The target is a pyridoxamine 5'-phosphate oxidase family protein from an unclassified Minwuia.

Target sequence: MKLNGPWSEEKIGAYLGETRLPVRLAAAGTSGGPMVVSLWYLWRDGALWCASTDNAAVVKSLKKDPVCGFEVAREMPPYFGVRGQGRAEILDDGDGLLRELYARYGGAPDHGFADWLLNRDEREVAIRIAPDRMMSWDYRDRMRGAFTPEADD

Starting binder: MDEKLRRELMQVIFDVFGILVSSKDSEEAAKKIEKVLEDNADLLEKLSISEIYEGYQAGMYPLLNRVFN

In silico complex, binder last:
Amino acid sequence: MKLNGPWSEEKIGAYLGETRLPVRLAAAGTSGGPMVVSLWYLWRDGALWCASTDNAAVVKSLKKDPVCGFEVAREMPPYFGVRGQGRAEILDDGDGLLRELYARYGGAPDHGFADWLLNRDEREVAIRIAPDRMMSWDYRDRMRGAFTPEADD
Amino acid sequence: MDEKLRRELMQVIFDVFGILVSSKDSEEAAKKIEKVLEDNADLLEKLSISEIYEGYQAGMYPLLNRVFN
Repeated sequence: MKLNGPWSEEKIGAYLGETRLPVRLAAAGTSGGPMVVSLWYLWRDGALWCASTDNAAVVKSLKKDPVCGFEVAREMPPYFGVRGQGRAEILDDGDGLLRELYARYGGAPDHGFADWLLNRDEREVAIRIAPDRMMSWDYRDRMRGAFTPEADD
Repeated sequence: MDEKLRRELMQVIFDVFGILVSSKDSEEAAKKIEKVLEDNADLLEKLSISEIYEGYQAGMYPLLNRVFN
């Protein structure tokens, strides 16, 4: 594993486990060039785990070429995040994973949306993304200095 | 963000998502969304714009990917 930026592998893992931001996943595409999608994920056993329908374009792309990029990052101040590259494996039994993801992202079992999402007729697969490289950035210290006048001390 | 507030926000976000994908036009959607916002005003007053936006990111973008991709 190659790491760049201020965070250790341990801190990157803590961040990925704690945040509820989605992952932005980049794949090679099946024609016409790369594609990017947003997915729910959970961080488990050193990998990002996502769920998607088997017929989704990103799943078809990753079956053809497993090389992918990813990012989990804040889009509002304070700015910090993780991006990386790795390889994806498509696995069966995405339904259980989707239920875990729904709960992780704040879903209530009795919300009407749960039935729409969790009881669909479509085959759900798991996407396991094993990182080869990760980069972190953390502008909290830089931003803190920018907005905290030294004269007040 | 407090986990209780985050879960409450996500219920609102999921309600809005349902309205957006089921409404026949923007006027119908706007009326329904306005009511959801009114019914949840106390919650929304406790949250920053950043927190609301993060909830929107977390809920809306992955769900739209499932519907429109």

All structures described here, and all gains, losses and ties in binding, are computational estimates rather than measurements.

The first mutant carries F14T, F17M and Q57I. In the starting binder, Phe14 on helix 1 packs against the target's Trp40, Tyr102, Gly107 and Phe113, while Phe17 meets target Phe113 and Trp116. On helix 3, Gln57 touches target Pro22 and hydrogen-bonds to Glu75. Predicted affinity falls. No reliable pose emerges, so removing two rings from an aromatic patch is only a plausible cause. The starting design remains the incumbent, the best so far.

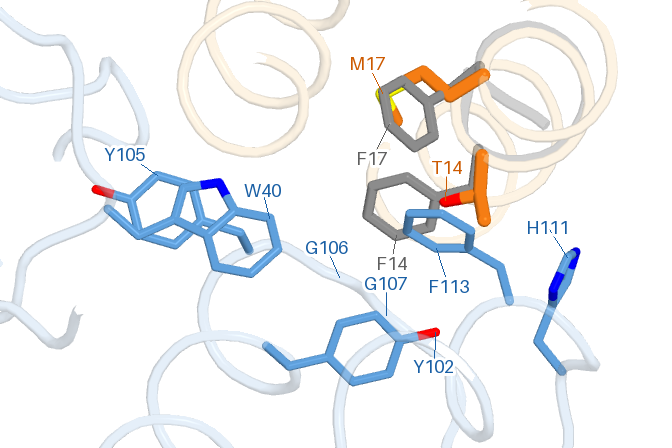
F14T and F17M near target Trp40, Tyr102 and Phe113, with old side chains in gray, new ones in orange and target residues in blue. The close-ups each come from a single predicted structure, whose polar contacts are dashed; the description keeps to bonds found in a majority of the models.

Y53E, E54L and P62E all alter helix 3. Tyr53 hydrogen-bonds to target Glu75 and touches Met76, Glu54 forms a salt bridge with target Arg74 and touches Leu21, and Pro62 rests against target Pro22, Ser38, Leu39 and Trp40. Predicted binding is essentially unchanged, and the incumbent stays. Glu53 makes no lasting contact and Leu54 keeps only Leu21, but Glu62 hydrogen-bonds to the target's Trp40 backbone, which may offset those losses.

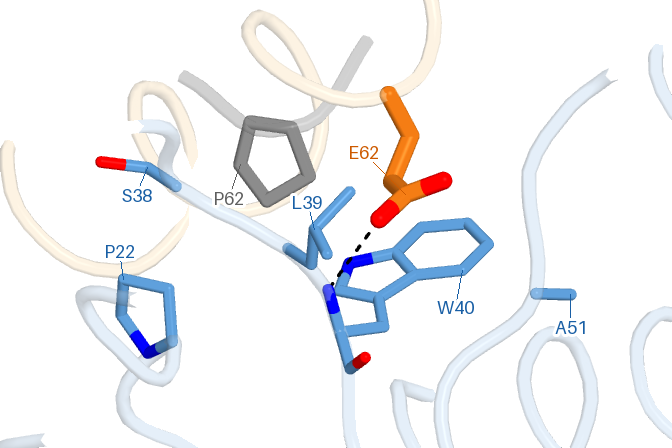
P62E beside target Pro22, Ser38, Leu39 and Trp40.

The next mutant combines F17I, at the contact with target Phe113 and Trp116, with A58Y and R66N. Ala58 touches target Tyr105 and makes a backbone hydrogen bond to Trp40. Arg66 packs on target Leu98 and Leu117, pairs with Glu124 and hydrogen-bonds to the Ala51 backbone. This mutant is predicted to bind more weakly and is dropped. Its placement is uncertain, though tyrosine may crowd a site that alanine fits.

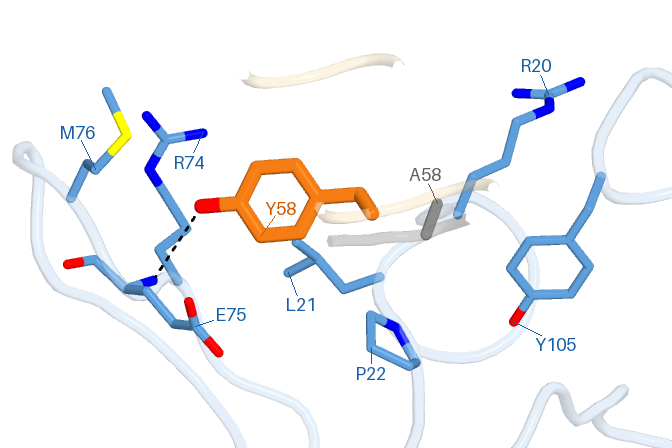
A58Y among target Arg20, Leu21, Pro22 and Tyr105.

G18L and K31R change positions on helices 1 and 2 that have no steady target contact, while N65D changes a residue lying against target Val37. Predicted affinity rises, and this mutant becomes the incumbent. Leu18 reaches target Phe113 and Trp116, Asp65 adds a hydrogen bond to the target's Ser38 backbone, and Arg31 stays clear. Binder Arg66 loses its contact with target Leu98. The added hydrophobic packing and hydrogen bond could both contribute, but neither is tested alone.

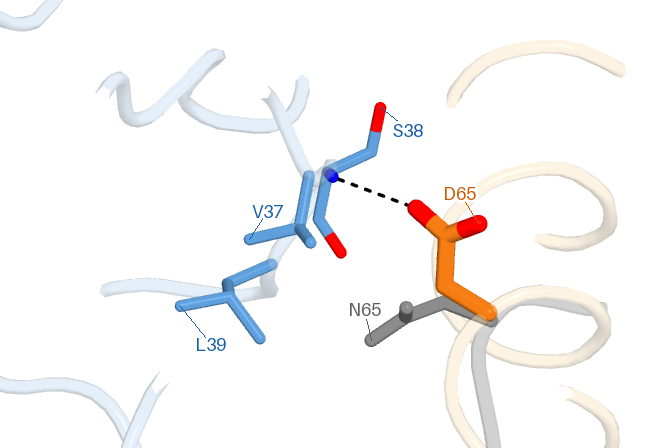
N65D beside target Val37, Ser38 and Leu39.

R6Q, M10N and D15A lie along helix 1. Arg6 packs against target Arg20 despite their like charges, Met10 covers target Gly106, and Asp15 hydrogen-bonds to target His111. Predicted binding is sharply reduced, so the incumbent stands. The mutant cannot be placed with confidence. Alanine cannot make the aspartate's hydrogen bond and asparagine offers less nonpolar surface than methionine, so helix 1 may lose several supports at once.

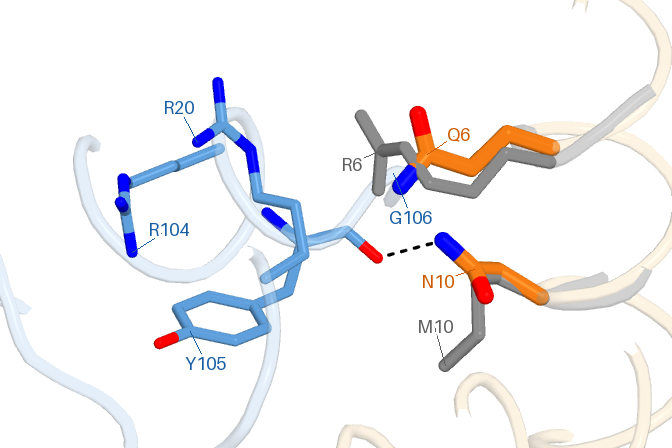
R6Q and M10N near target Arg20, Arg104, Tyr105 and Gly106.

In S50D, P62F and R66K, the serine being replaced touches target Met76, the proline sits against target Pro22 and Ser38 to Trp40, and the arginine contacts target Leu117 and Glu124. Predicted affinity falls, and the mutant is set aside. Asp50 only grazes Met76, while Lys66 preserves the salt bridge. Phe62 keeps Trp40 but trades the proline's other partners for Leu98 and Leu117. Binder residues 17 and 18 both lose target Trp116, suggesting that the ring disturbs the fit.

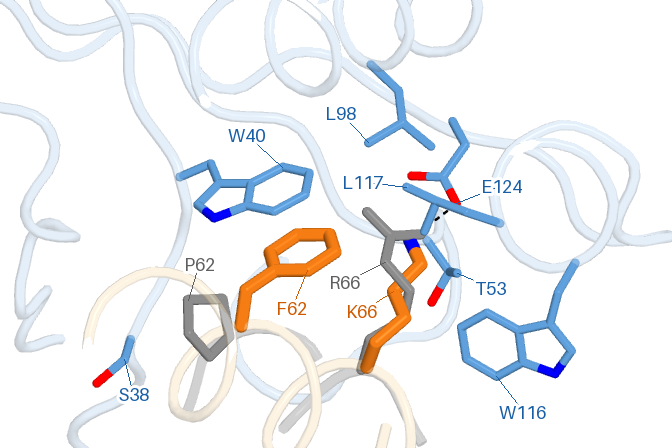
R66K and P62F near target Trp40, Leu98, Trp116, Leu117 and Glu124.

Q57D, R66L and N69Y together replace the glutamine bonded to target Glu75, the arginine paired with target Glu124, and the terminal asparagine, whose backbone bonds to that of target Ala57. Predicted binding holds level, and the incumbent is kept. Asp57 gains a salt bridge to target Arg24 but sits near the like-charged Glu75. Leu66 packs on target Ser52 and Leu98, and Tyr69 on target Met35 and Val37. The Glu124 salt bridge thus appears dispensable, at least alongside these new contacts.

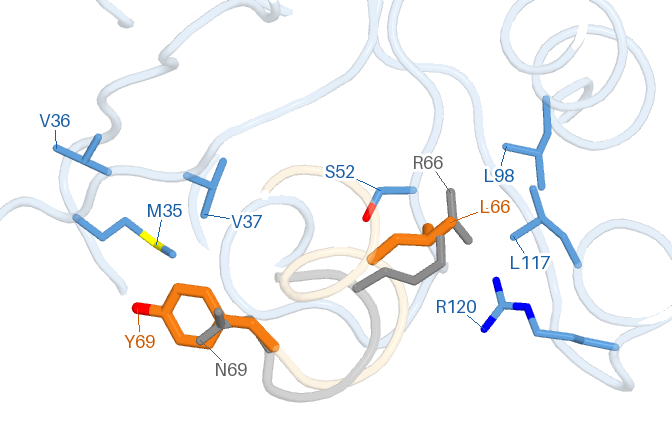
R66L and N69Y near target Met35, Val37, Ser52 and Leu98.

F14Y adds a hydroxyl to the binder ring that packs against target Trp40, Tyr102 and Phe113. The mutant is predicted to bind about as tightly as the incumbent, which stays. Tyr14 retains Trp40 and Phe113 and exchanges the Tyr102 contact for a hydrogen bond to the target's Tyr105 backbone. The site evidently accepts either ring.

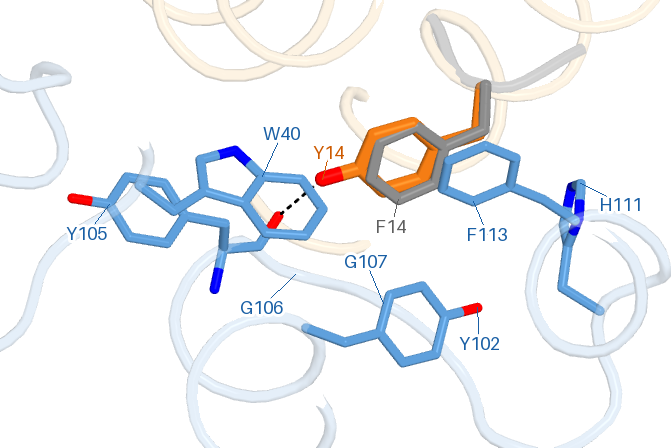
F14Y among target Trp40, Tyr102, Tyr105 and Phe113.

R6K, L18W and Y53A alter the binder's contacts with target Arg20, with Phe113 and Trp116, and with Glu75 and Met76, respectively. Predicted binding is reduced, and none is retained. Lys6 and Trp18 keep their predecessors' partners, whereas Ala53 loses the hydrogen bond and scarcely reaches Met76. That loss is the most visible, but Y53E also gave up these contacts in a neutral mutant, so the bulk of Trp18 or the change at position 6 may matter too.

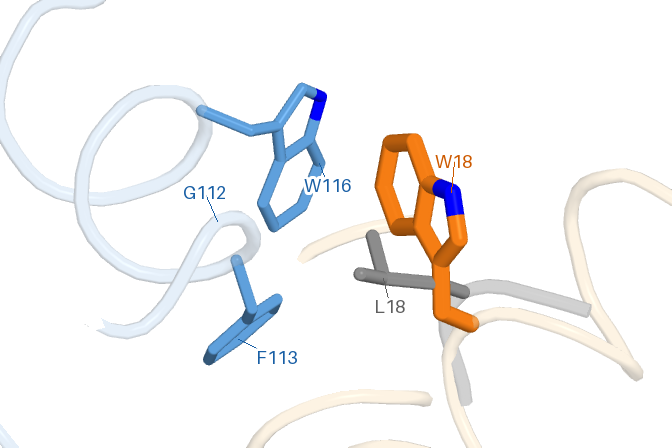
L18W beside target Gly112, Phe113 and Trp116.

S26P changes a serine in helix 2 that has no steady contact with the target. Predicted affinity rises, and S26P joins the incumbent. Pro26 makes no steady contact either, although binder Arg66 regains its packing on target Leu98. The contacts do little to explain the gain; proline may restrict the backbone in a way that favors the bound shape.

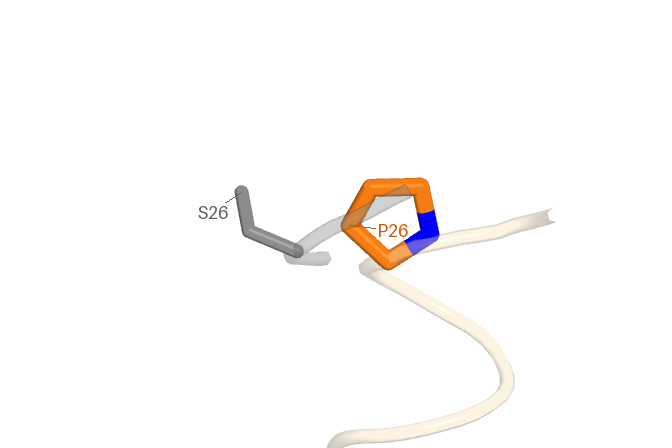
S26P, with no target residue close enough to be drawn.

Another mutant joins M10Q, F14S and Y53K. Met10 lies on target Gly106, Phe14 fills the target's aromatic site around Trp40, and Tyr53 contacts target Glu75 and Met76. It is predicted to bind much more weakly and is discarded. Gln10 keeps Gly106 and Lys53 keeps Met76, but Ser14 reaches only Phe113. Binder Gln11 also loses its hydrogen bonds to target Gly106 and His111, as though emptying the aromatic site loosens the neighboring turn of the helix.

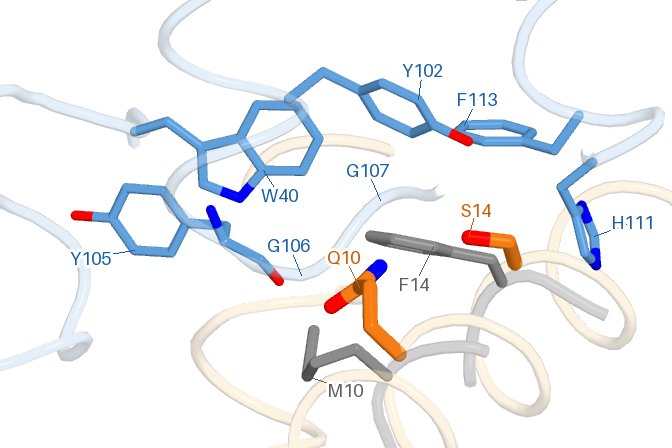
F14S and M10Q near target Trp40, Tyr102, Gly106 and Phe113.

Q11E, A58L and P62Y are tested together. Gln11 hydrogen-bonds to target His111 and the Gly106 backbone, while Ala58 and Pro62 both lie against target Trp40. Predicted affinity falls steeply, leaving the incumbent in place. Glu11 loses the Gly106 bond, as expected when a hydrogen-bond donor is removed. Leu58 adds contacts with target Arg20 and Leu21, while Tyr62 loses Pro22 and Ser38. The two larger side chains may prevent helix 3 from seating closely.

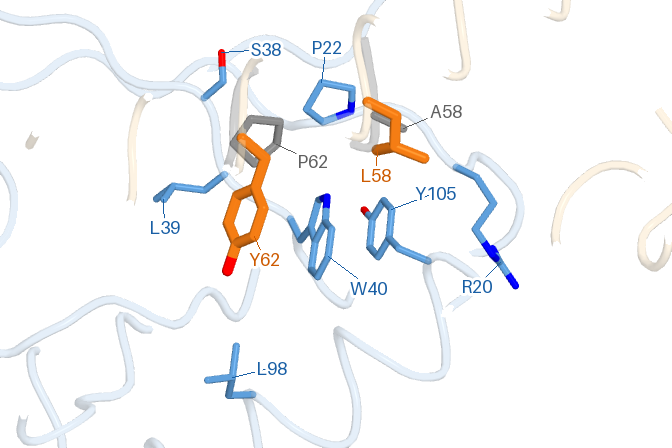
P62Y and A58L near target Arg20, Pro22, Trp40 and Tyr105.

F14I, E54F and R66I replace the ring in the target's aromatic site and the residues that form salt bridges with target Arg74 and Glu124. Predicted binding is greatly reduced, and the incumbent holds. No dependable pose is found. Each salt bridge was lost earlier in a neutral mutant, so suspicion falls on the missing ring, on losing both bridges together, or on the shapes of the new residues.

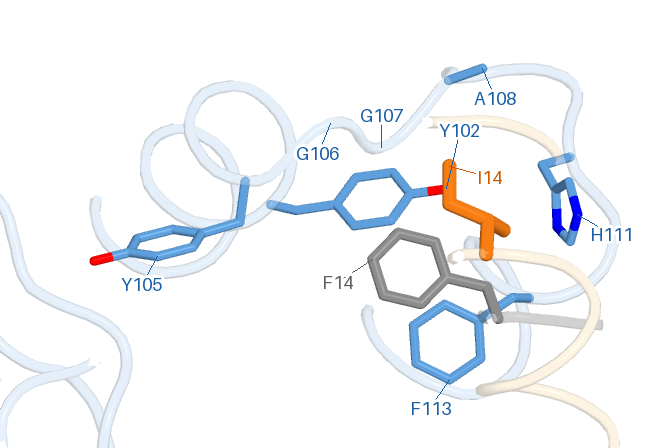
F14I near target Tyr102, His111 and Phe113, with the mutant laid onto the incumbent's pose.

Q11N shortens the residue bonded to target Gly106 and His111, while F14L and P62W change two residues that pack on target Trp40. The mutant is predicted to bind far more weakly and is not kept. Asn11 maintains its bonds and adds one to the target's Ala108 backbone. Leu14, however, loses Trp40, and Trp62 gives up Pro22 and Ser38 while extending to Phe113 and Leu117. Binder Leu63 and Arg66 also lose packing, which suggests that the central side chains no longer fit together.

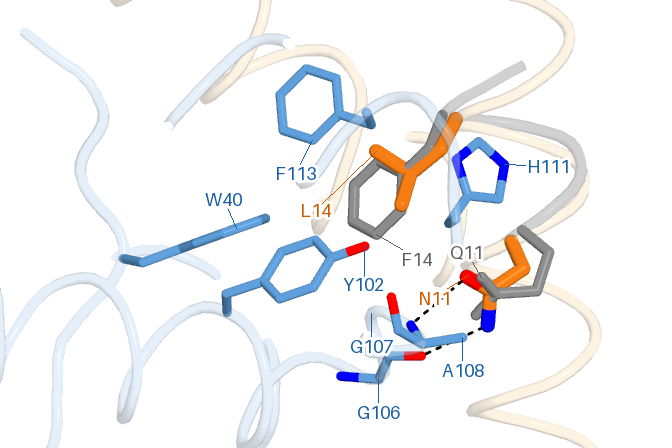
F14L and Q11N near target Trp40, Tyr102, Ala108, His111 and Phe113.

I49F places a ring at a helix 3 position with no steady target contact. Predicted affinity is little changed, so the incumbent keeps its isoleucine. Phe49 does pack on target Met76, but this contact probably lies too near the edge of the interface to add much.

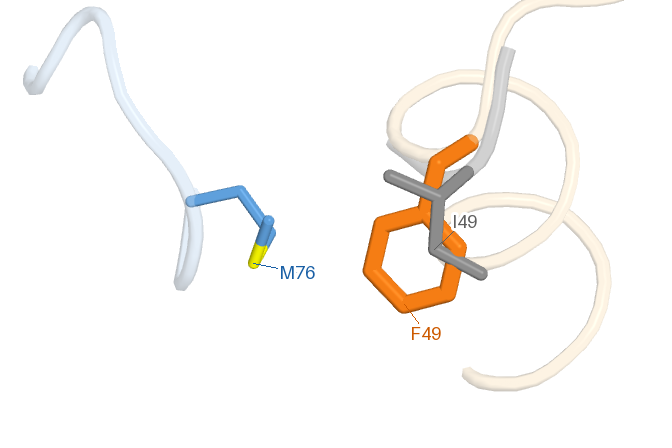
I49F beside target Met76.

L64M, V67Y and F68Y cluster at the end of helix 3, where Val67 touches target Trp116 and the other two make no steady contact. Predicted binding is improved, and all three enter the incumbent. Tyr67 packs on Trp116, Met64 and Tyr68 remain off the target, and binder Asn69 gains a hydrogen bond to target Asn55. A broader surface against the tryptophan may help, though the substitutions cannot be credited separately.

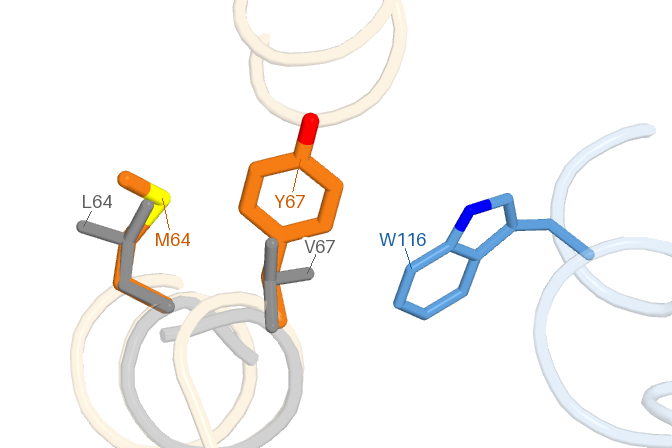
V67Y and L64M near target Trp116.

R6Y, I49R and Q57F follow. Arg6 now both touches target Arg20 and hydrogen-bonds to the Arg104 backbone, Ile49 has no steady partner, and Gln57 contacts target Pro22 and Glu75. Predicted affinity falls, and the incumbent is retained. Tyr6 packs on target Arg20, Tyr105 and Gly106, Arg49 finds no partner, and Phe57 merely touches Glu75. Positions 6, 53 and 57 of the binder all lose hydrogen bonds, which probably outweighs relieving the repulsion at Arg20.

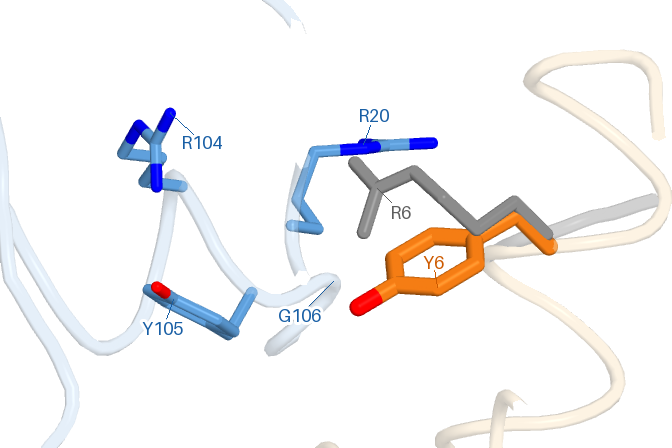
R6Y near target Arg20, Arg104, Tyr105 and Gly106.

D15N, Y61I and P62I replace the aspartate bonded to target His111, a tyrosine that only brushes target Arg24, Ser38 and Glu75, and the proline against target Pro22 and Ser38 to Trp40. Predicted binding is markedly reduced, and the mutant is dropped. Asn15 keeps the hydrogen bond. Ile61 takes over Pro22, Ser38 and Leu39, while Ile62 contacts Trp40, Phe113 and Leu117. Binder Gln57 loses its packing too, so helix 3 seems to have shifted.

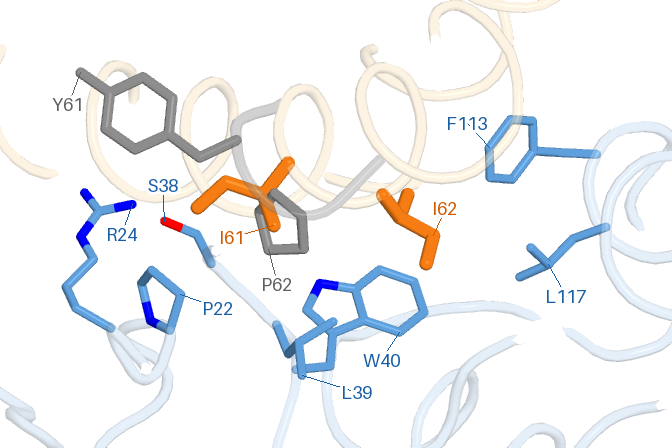
P62I and Y61I near target Pro22, Ser38, Leu39, Trp40 and Phe113.

The best design overall carries G18L, S26P, K31R, L64M, N65D, V67Y and F68Y. It has a confidently modelled interface and is predicted to bind much more tightly than the starting binder.

Final binder: MDEKLRRELMQVIFDVFLILVSSKDPEEAARKIEKVLEDNADLLEKLSISEIYEGYQAGMYPLMDRYYN

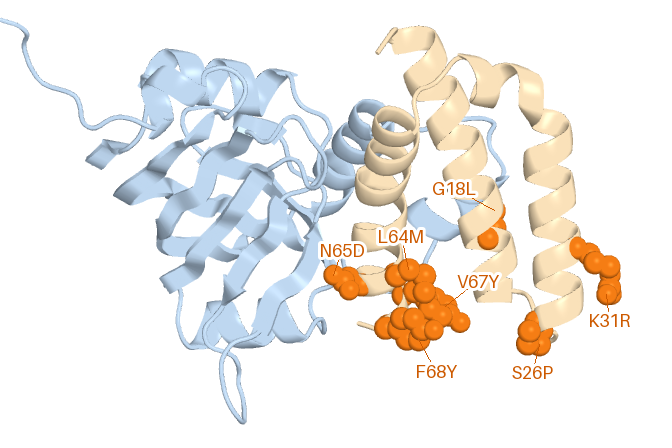
The final complex, with the target in pale blue, the binder in pale orange and side chains that differ from the start as orange spheres.

For this target, the predictions favor covering the aromatic surface of Trp40, Tyr102, Phe113 and Trp116 with helices 1 and 3. Binder position 14 suits phenylalanine or tyrosine, and every mutant lacking a ring there loses predicted affinity. Phe17, Leu18, Leu63 and Tyr67 complete this packing. The favored design keeps the compact Ala58 and Pro62 against the target. Glutamate is tolerated at 62, but large hydrophobic residues at either position appear only in mutants predicted to be weaker and are best avoided.

Around this center, the predictions favor keeping binder Arg6, Met10, Gln11 and Asp15 along the target's stretch from Arg104 to His111, Asp65 at the target's Ser38 backbone, and proline at 26, away from the interface. The binder's polar contacts from positions 53, 54, 57 and 66 to target Arg74, Glu75 and Glu124 can be traded in some combinations, though without predicted gain. Since most substitutions were tested in groups, the firmest single-position lessons are the predicted benefit of Pro26 and the tolerance of Tyr14 and Phe49.